How do you hold on to a surface that mixes grease with negative charge? On this ArsC/Spx/MgsR family protein from Streptococcus, the leucines L80, L82, L86 and L94 lie among the acids D79, E81, D85, E90 and E97. A binder has to cover the leucines without stripping water from acids it cannot pair with.

The target: MSKEDTQVIDALYSEKNDLTIYHNQSCSKSLAVLELLREAGYEPRVINYLTETPSPAELASLGLNAKDLLRRTDQLYTDLELSDDLSDQEIFTLLAEHPSLIERPIVVYKGQALICRPPERVWELVQKK

The starting minibinder: MSPREKYRIAMERLRLLRRFLEAADSREARRRDRRRIRRLRRKVRREKLFPRDRQILLRAIREVLAMQ

Predicted structure:
């Protein structure tokens, strides 16, 4: 395979993997973000984080504030009666074990992540075509 | 919350605290996690639980606290 062919393949591969959404089809804001992206001509990689649950390391790699990722208002979180002094790593462990507690949707574009609440925040990260 | 639901939640809380203890990388972190587990034990002793459920929980807690 020539060097030029490798560069073309790398460019195409990079564009295919540039945009990801951690999605919940039962969440109206998550659906809205996915629709906004598709209407603008994007085809994101869709991860159902409830069934394809990210590991603690994957959650940490997003670079988001751990406390912002945790849905503290969820009844499950309240029922667990965990202390307010959870470290970032403890939060990531909790979210990997209980993915329903992950705040959504999360959009990752060119290695940068954003929680898109409200949905229009997606345009802070992704260019509106 | 029913006694069975209280049991389920307490078991989930213990499972998470075990994971925290297993991941702890300092003496201070392990002491903090053990304090959290002892606090759960006090709650289990007070809660209205079916007697067998309480017995199972207290045994599981003892096993986690004995980990090195």
């Amino acid at each position: 395979m020539s060097k030029e062919d490798t560069q073309v393949i790398d460019a195409l591969y990079s564009e295919k993997n540039d945009l990801t959404i951690y999605h919940n089809q039962s969440c109206s804001k998550s659906l809205a973000v996915l629709e906004l992206l598709r209407e603008a001509g994007y085809e994101p990689r869709v991860i159902n984080y409830l069934t394809e649950t990210p590991s603690p390391a994957e959650l940490a790699s997003l670079g988001l504030n751990a406390k912002d990722l945790l849905r503290r208002t969820d009844q499950l979180y309240t029922d667990l009666e965990l202390s307010d002094d959870l470290s970032d790593q403890e939060i990531f462990t909790l979210l990997a074990e209980h993915p329903s507690l992950i705040e959504r949707p999360i959009v990752v574009y060119k290695g940068q992540a954003l929680i898109c609440r409200p949905p229009e925040r997606v345009w802070e990260l992704v260019q509106k075509k | 919350m029913s006694p069975r639901e209280k049991y389920r939640i307490a078991m989930e809380r213990l499972r998470l605290l075990r994971r925290f203890l297993e991941a702890a990388d300092s003496r201070e972190a392990r002491r903090r996690d053990r304090r959290r587990i002892r606090r759960l034990r006090r709650k289990v002793r007070r809660e209205k639980l079916f007697p067998r459920d309480r017995q199972i929980l207290l045994r599981a807690i003892r096993e986690v606290l004995a980990m090195q």

The binder has 68 residues and meets the site mainly through two helices; in the discussion, higher residue numbers always belong to the target. All structures and outcomes here are computed, so every verdict on binding is a prediction from a model, not a measurement. Each design is built from and compared with the best so far, called the reference.

What does L16I/K43Q do? L16, on the first helix, lies against L80, L94, E97 and H98, while K43, on the second, forms a salt bridge with E81. The modelled interface improves, and this becomes the reference. I16 trades E97 for L82, Q43 only grazes E81, and F20 gains contact with L94. More leucine contact may help, though neither swap can be credited alone.

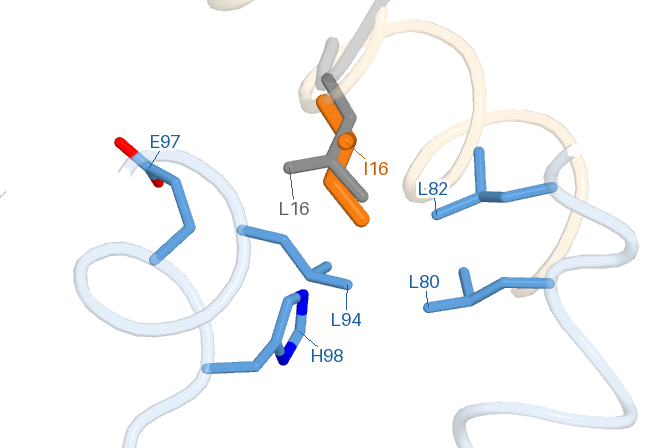
L16I beside target L80, L82, L94, E97 and H98, with the old side chain gray, the new one orange and target residues blue. Here and below, any dashes link polar atoms that lie close in one sampled model; the text follows the consensus of the predictions, so the two can differ.

How about R32N, which replaces a second-helix arginine paired with E90? The modelled interface holds about level, and the reference stays. N32 makes no lasting contact with the target. The lost salt bridge seems dispensable, perhaps because R36 also pairs with E90.

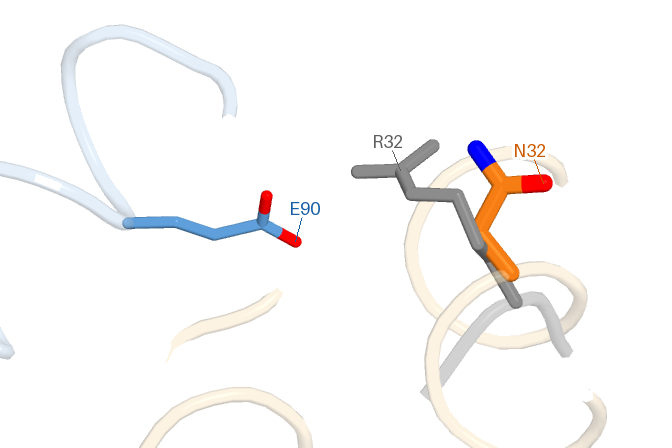
R32N with target E90.

What happens with E12M/F20Y? On the first helix, E12 touches L80 and hydrogen-bonds to H98, and F20 rests against L86, E90, T93 and L94. The modelled interface deteriorates sharply, leaving no reliable placement for the binder. Methionine cannot reproduce that hydrogen bond, and tyrosine brings a hydroxyl to a partly greasy spot; either could be responsible.

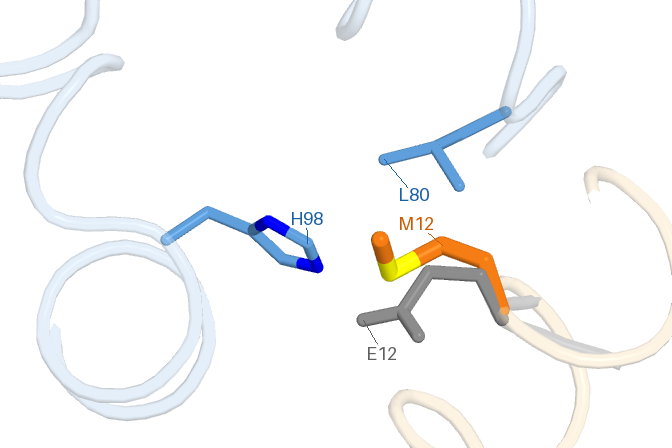
E12M near target L80 and H98, with the variant overlaid on the reference pose.

Where does I9T/R13K lead? I9 touches D79. R13, a helical turn along, lies against L80 and E81, hydrogen-bonding to the backbone of the former and forming a salt bridge with the latter. Here the modelled interface deteriorates. T9 still meets D79, and K13 bonds to the backbone of L80 and E81, but the salt bridge goes. So do the contacts of I16 with L82 and F20 with L94. Lysine may be an incomplete substitute for arginine's broad, many-donor tip.

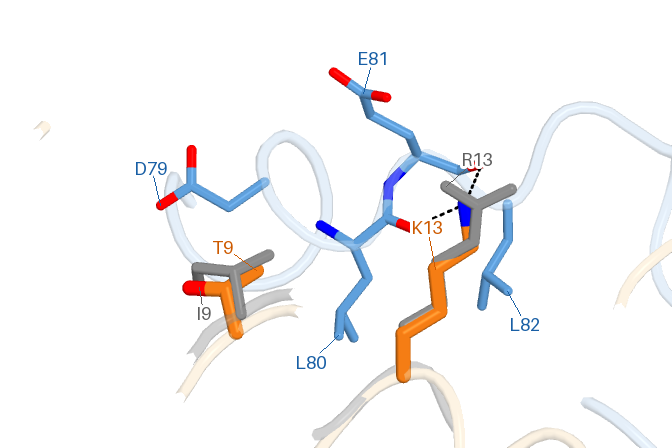
R13K and I9T with target D79, L80, E81 and L82.

And R19D/F20M? R19 forms a salt bridge with E97, right beside F20 and its patch around L86 and L94. The modelled interface deteriorates badly, and the binder's position becomes uncertain. Aspartate would face E97 with a like charge, while flexible methionine lacks the flat ring, so both are plausible culprits.

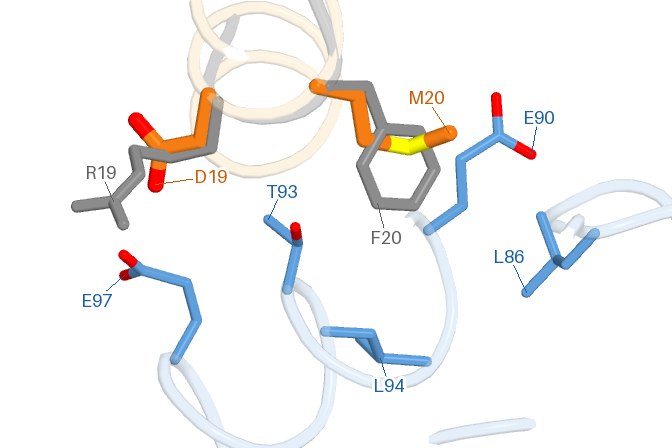
F20M and R19D, superimposed on the reference pose, with target L86, E90, T93, L94 and E97.

What comes of F20V/D33W? The ring of F20 covers L86, E90, T93 and L94, and D33, on the second helix, sits near the similarly charged E90. The modelled interface deteriorates. V20 reaches just E90 and L94, while W33 spreads over L82, L86 and L94 and hydrogen-bonds to E90. The binder shifts, and E12 loses its bond to H98. Tryptophan seems to take over the vacated surface at the expense of the fit elsewhere.

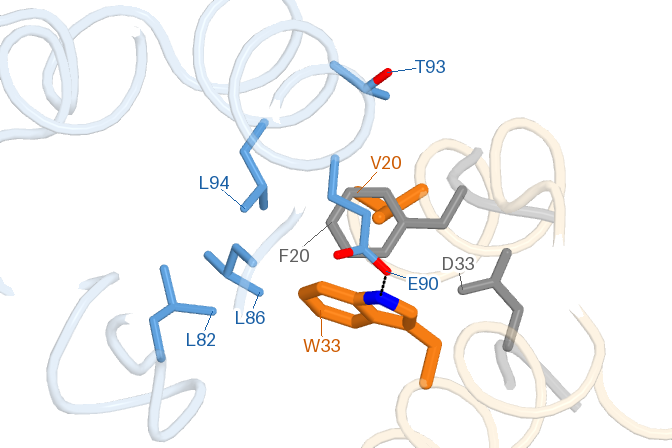
F20V and D33W among target L82, L86, E90, T93 and L94.

How does F20H/R36M fare? Across from F20 and its leucine contacts, R36 hydrogen-bonds to S83 and forms salt bridges with D85 and E90. There is a large deterioration in the modelled interface, with no dependable arrangement of the two chains. Histidine is a smaller, more polar ring, and methionine offers the acids no charge, so both hydrophobic and polar contacts probably suffer.

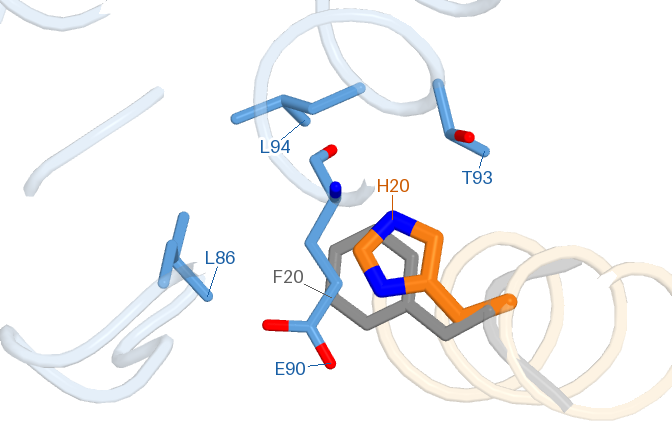
F20H placed in the reference pose, near target L86, E90, T93 and L94.

What about R19K/F20W, at the arginine paired with E97 and the ring covering L86 and L94? The modelled interface deteriorates steeply. K19 preserves the salt bridge, W20 reaches L82 instead of L94, and I16 loses H98. The bulkier ring may disturb the seating of the helix, though these modest contact changes hardly explain so large a drop.

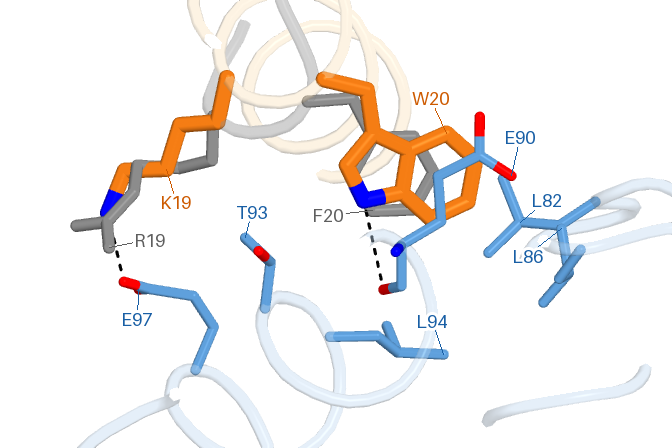
F20W and R19K with target L82, L86, E90, T93, L94 and E97.

What is the effect of R13M/Q43N? R13 holds the L80 backbone and E81, which Q43 only brushes. The modelled interface deteriorates severely, and no trustworthy complex emerges. Since Q43 contributes so little contact, suspicion falls on methionine, which can supply neither the hydrogen bond nor the charge of R13.

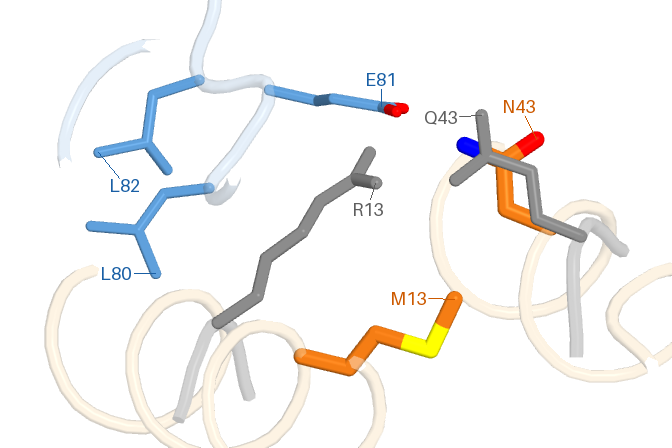
R13M and Q43N, overlaid on the reference pose, beside target L80, E81 and L82.

How does R32H/R36K turn out? Both arginines pair with E90, and R36 also engages S83 and D85. The modelled interface deteriorates. H32 just skims D85, and K36 keeps E90 but lets go of S83 and D85. Because position 32 gave up its salt bridge harmlessly before, the narrower reach of K36 is the likelier cause.

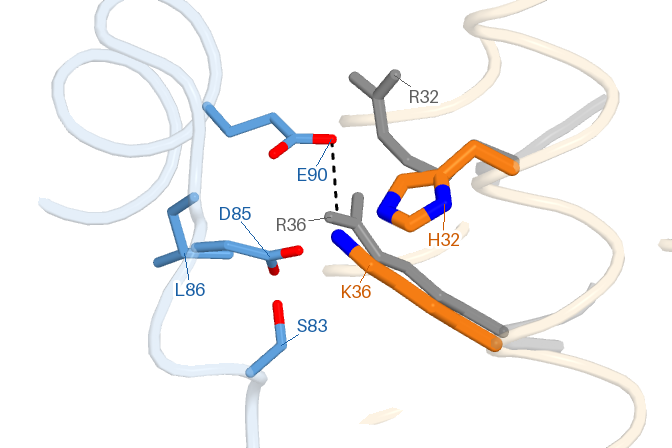
R36K and R32H with target S83, D85, L86 and E90.

What follows from R32F/Q43K? R32 pairs with E90, and Q43 sits at the fringe of E81. The modelled interface deteriorates dramatically, and the binder cannot be placed with confidence. Lysine at 43 was compatible with the starting complex, so a large oily ring beside the acids may be the trouble. The pair does not settle it.

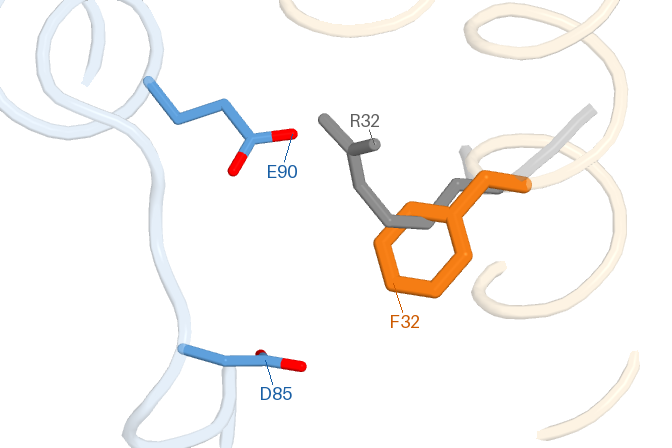
R32F near target D85 and E90.

And if the swaps are E12Q/F20P? E12 bonds to H98, and F20 lies over the patch between L86 and L94. Again the modelled interface deteriorates heavily, with no credible docking. Proline removes the ring and tends to kink a helix, which could mask any effect of the milder change to glutamine.

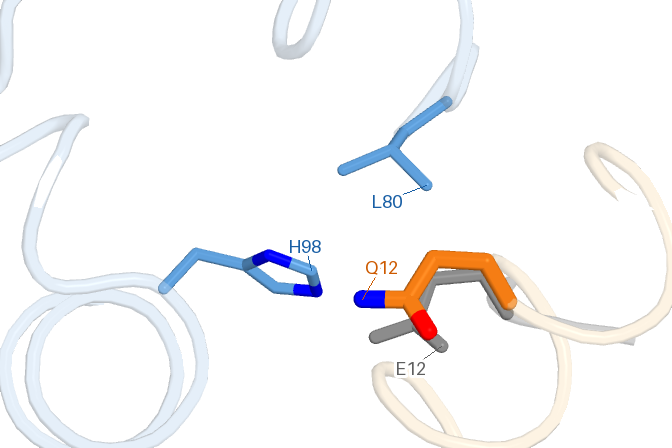
E12Q set onto the reference pose, with target L80 and H98.

What does D33K do on its own? The aspartate sits close to E90, negative against negative. The modelled interface deteriorates, even though K33 forms a salt bridge with E90. Meanwhile I16 loses L94 and H98, and F20 loses T93. The new pairing apparently costs more in first-helix packing than it returns, and E90 already has arginine partners.

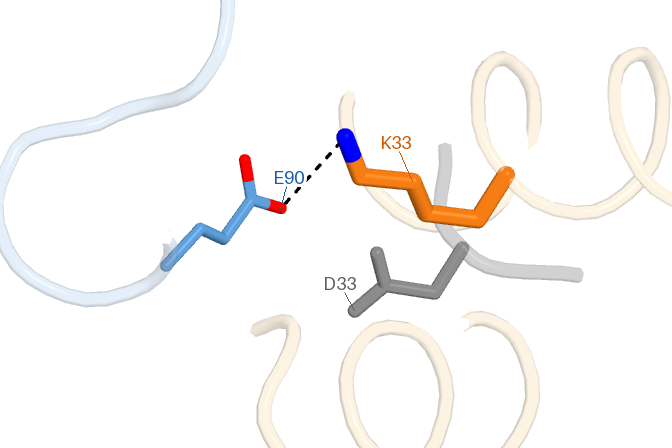
D33K with target E90.

What about A10M, at a first-helix alanine with no regular target contact? The modelled interface improves, making this the new reference. M10 does not settle against the target either, but M1 now touches D79 and I9 reaches L80, while F20 loses L94. The benefit is presumably indirect, perhaps a small adjustment in how the helix sits.

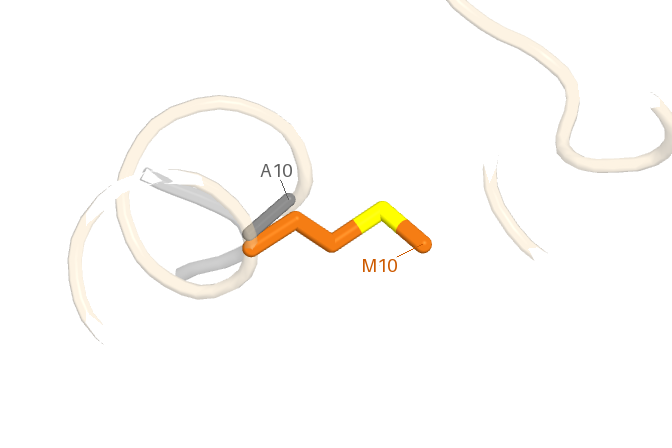
A10M, with no target residue near enough to draw.

Where does R13N/R36I take us? R13 grips the L80 backbone and E81, and R36 spans S83, D85 and E90. The modelled interface deteriorates drastically, leaving the binding position unresolved. Both replacements are shorter and uncharged, so each helix probably loses a polar anchor.

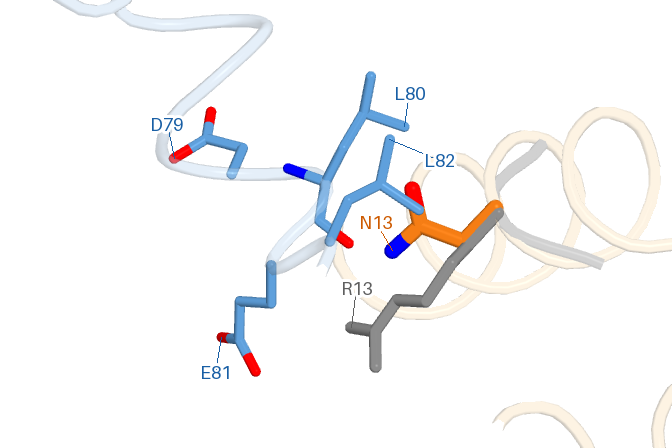
R13N, aligned to the reference pose, with target D79, L80, E81 and L82.

How does R19Y/F20E play out? R19 pairs with E97, and F20 now touches L86, E90 and T93. The modelled interface deteriorates by a wide margin, with no convincing fit. Tyrosine gives up the charge pairing, and glutamate would put an acid against a leucine and next to E90, both likely penalties.

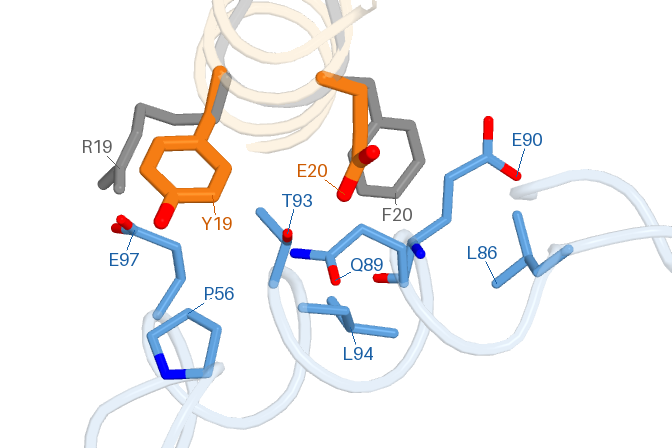
F20E and R19Y, overlaid on the reference pose, near target L86, E90, T93, L94 and E97.

What happens with I16L/R19K? I16 contacts L80, L82, L94 and H98, and R19 pairs with E97. The modelled interface improves, and both swaps are kept. L16 exchanges L82 for E97, while K19 retains the salt bridge and adds contact with T93. Lysine may suit this edge, which would point to W20 as the earlier problem in R19K/F20W. Position 16 has now changed in both directions within improved designs, so neither isomer is clearly preferable.

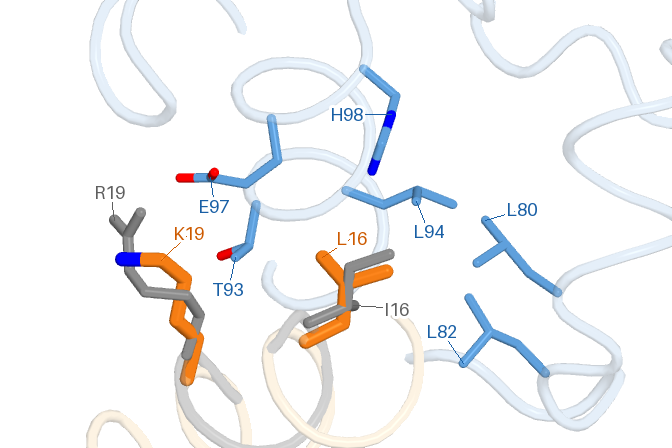
I16L and R19K with target L80, L82, T93, L94, E97 and H98.

That last design is the best overall: MSPREKYRIMMERLRLLRKFLEAADSREARRRDRRRIRRLRRQVRREKLFPRDRQILLRAIREVLAMQ

It differs from the start by A10M/R19K/K43Q, and its modelled interface is confident and much improved. In this complex, Q43 hydrogen-bonds to E81 and K6 forms a salt bridge with it.

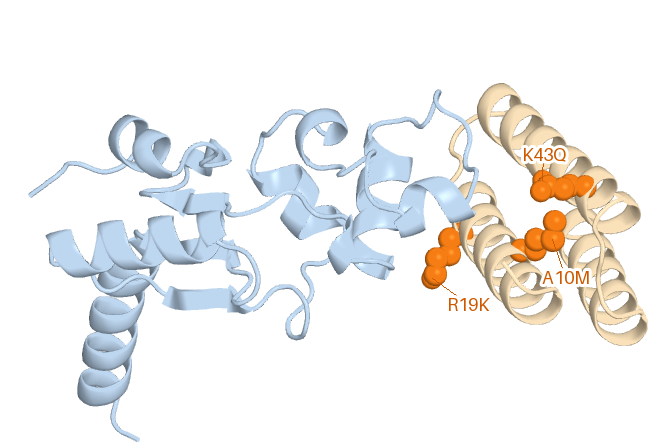
The final complex, with the target pale blue, the binder pale orange and side chains changed from the start as orange spheres.

So what does this target want? The predictions favor a hydrophobic centre on the first helix: leucine or isoleucine at 16, over L80 and L94, and phenylalanine at 20, against L86, E90 and T93. Every design replacing F20 fares worse, although each also carries a second swap.

Around that centre, they favor arginine at 13 for the L80 backbone and E81, arginine at 36 for S83, D85 and E90, and lysine or arginine at 19 for E97. E12 facing H98 and I9 facing D79 are worth keeping, though these positions too are only tested in pairs. Position 43 can be neutral and polar, and methionine at 10 helps without steady target contact.

The predictions argue against changing the size or polarity of the ring at 20, removing the anchoring positive charges, or pointing acids at E97. Nor do they reward every salt bridge: the one at 32 can give way to asparagine, and adding one at 33 loosens the modelled packing at the centre.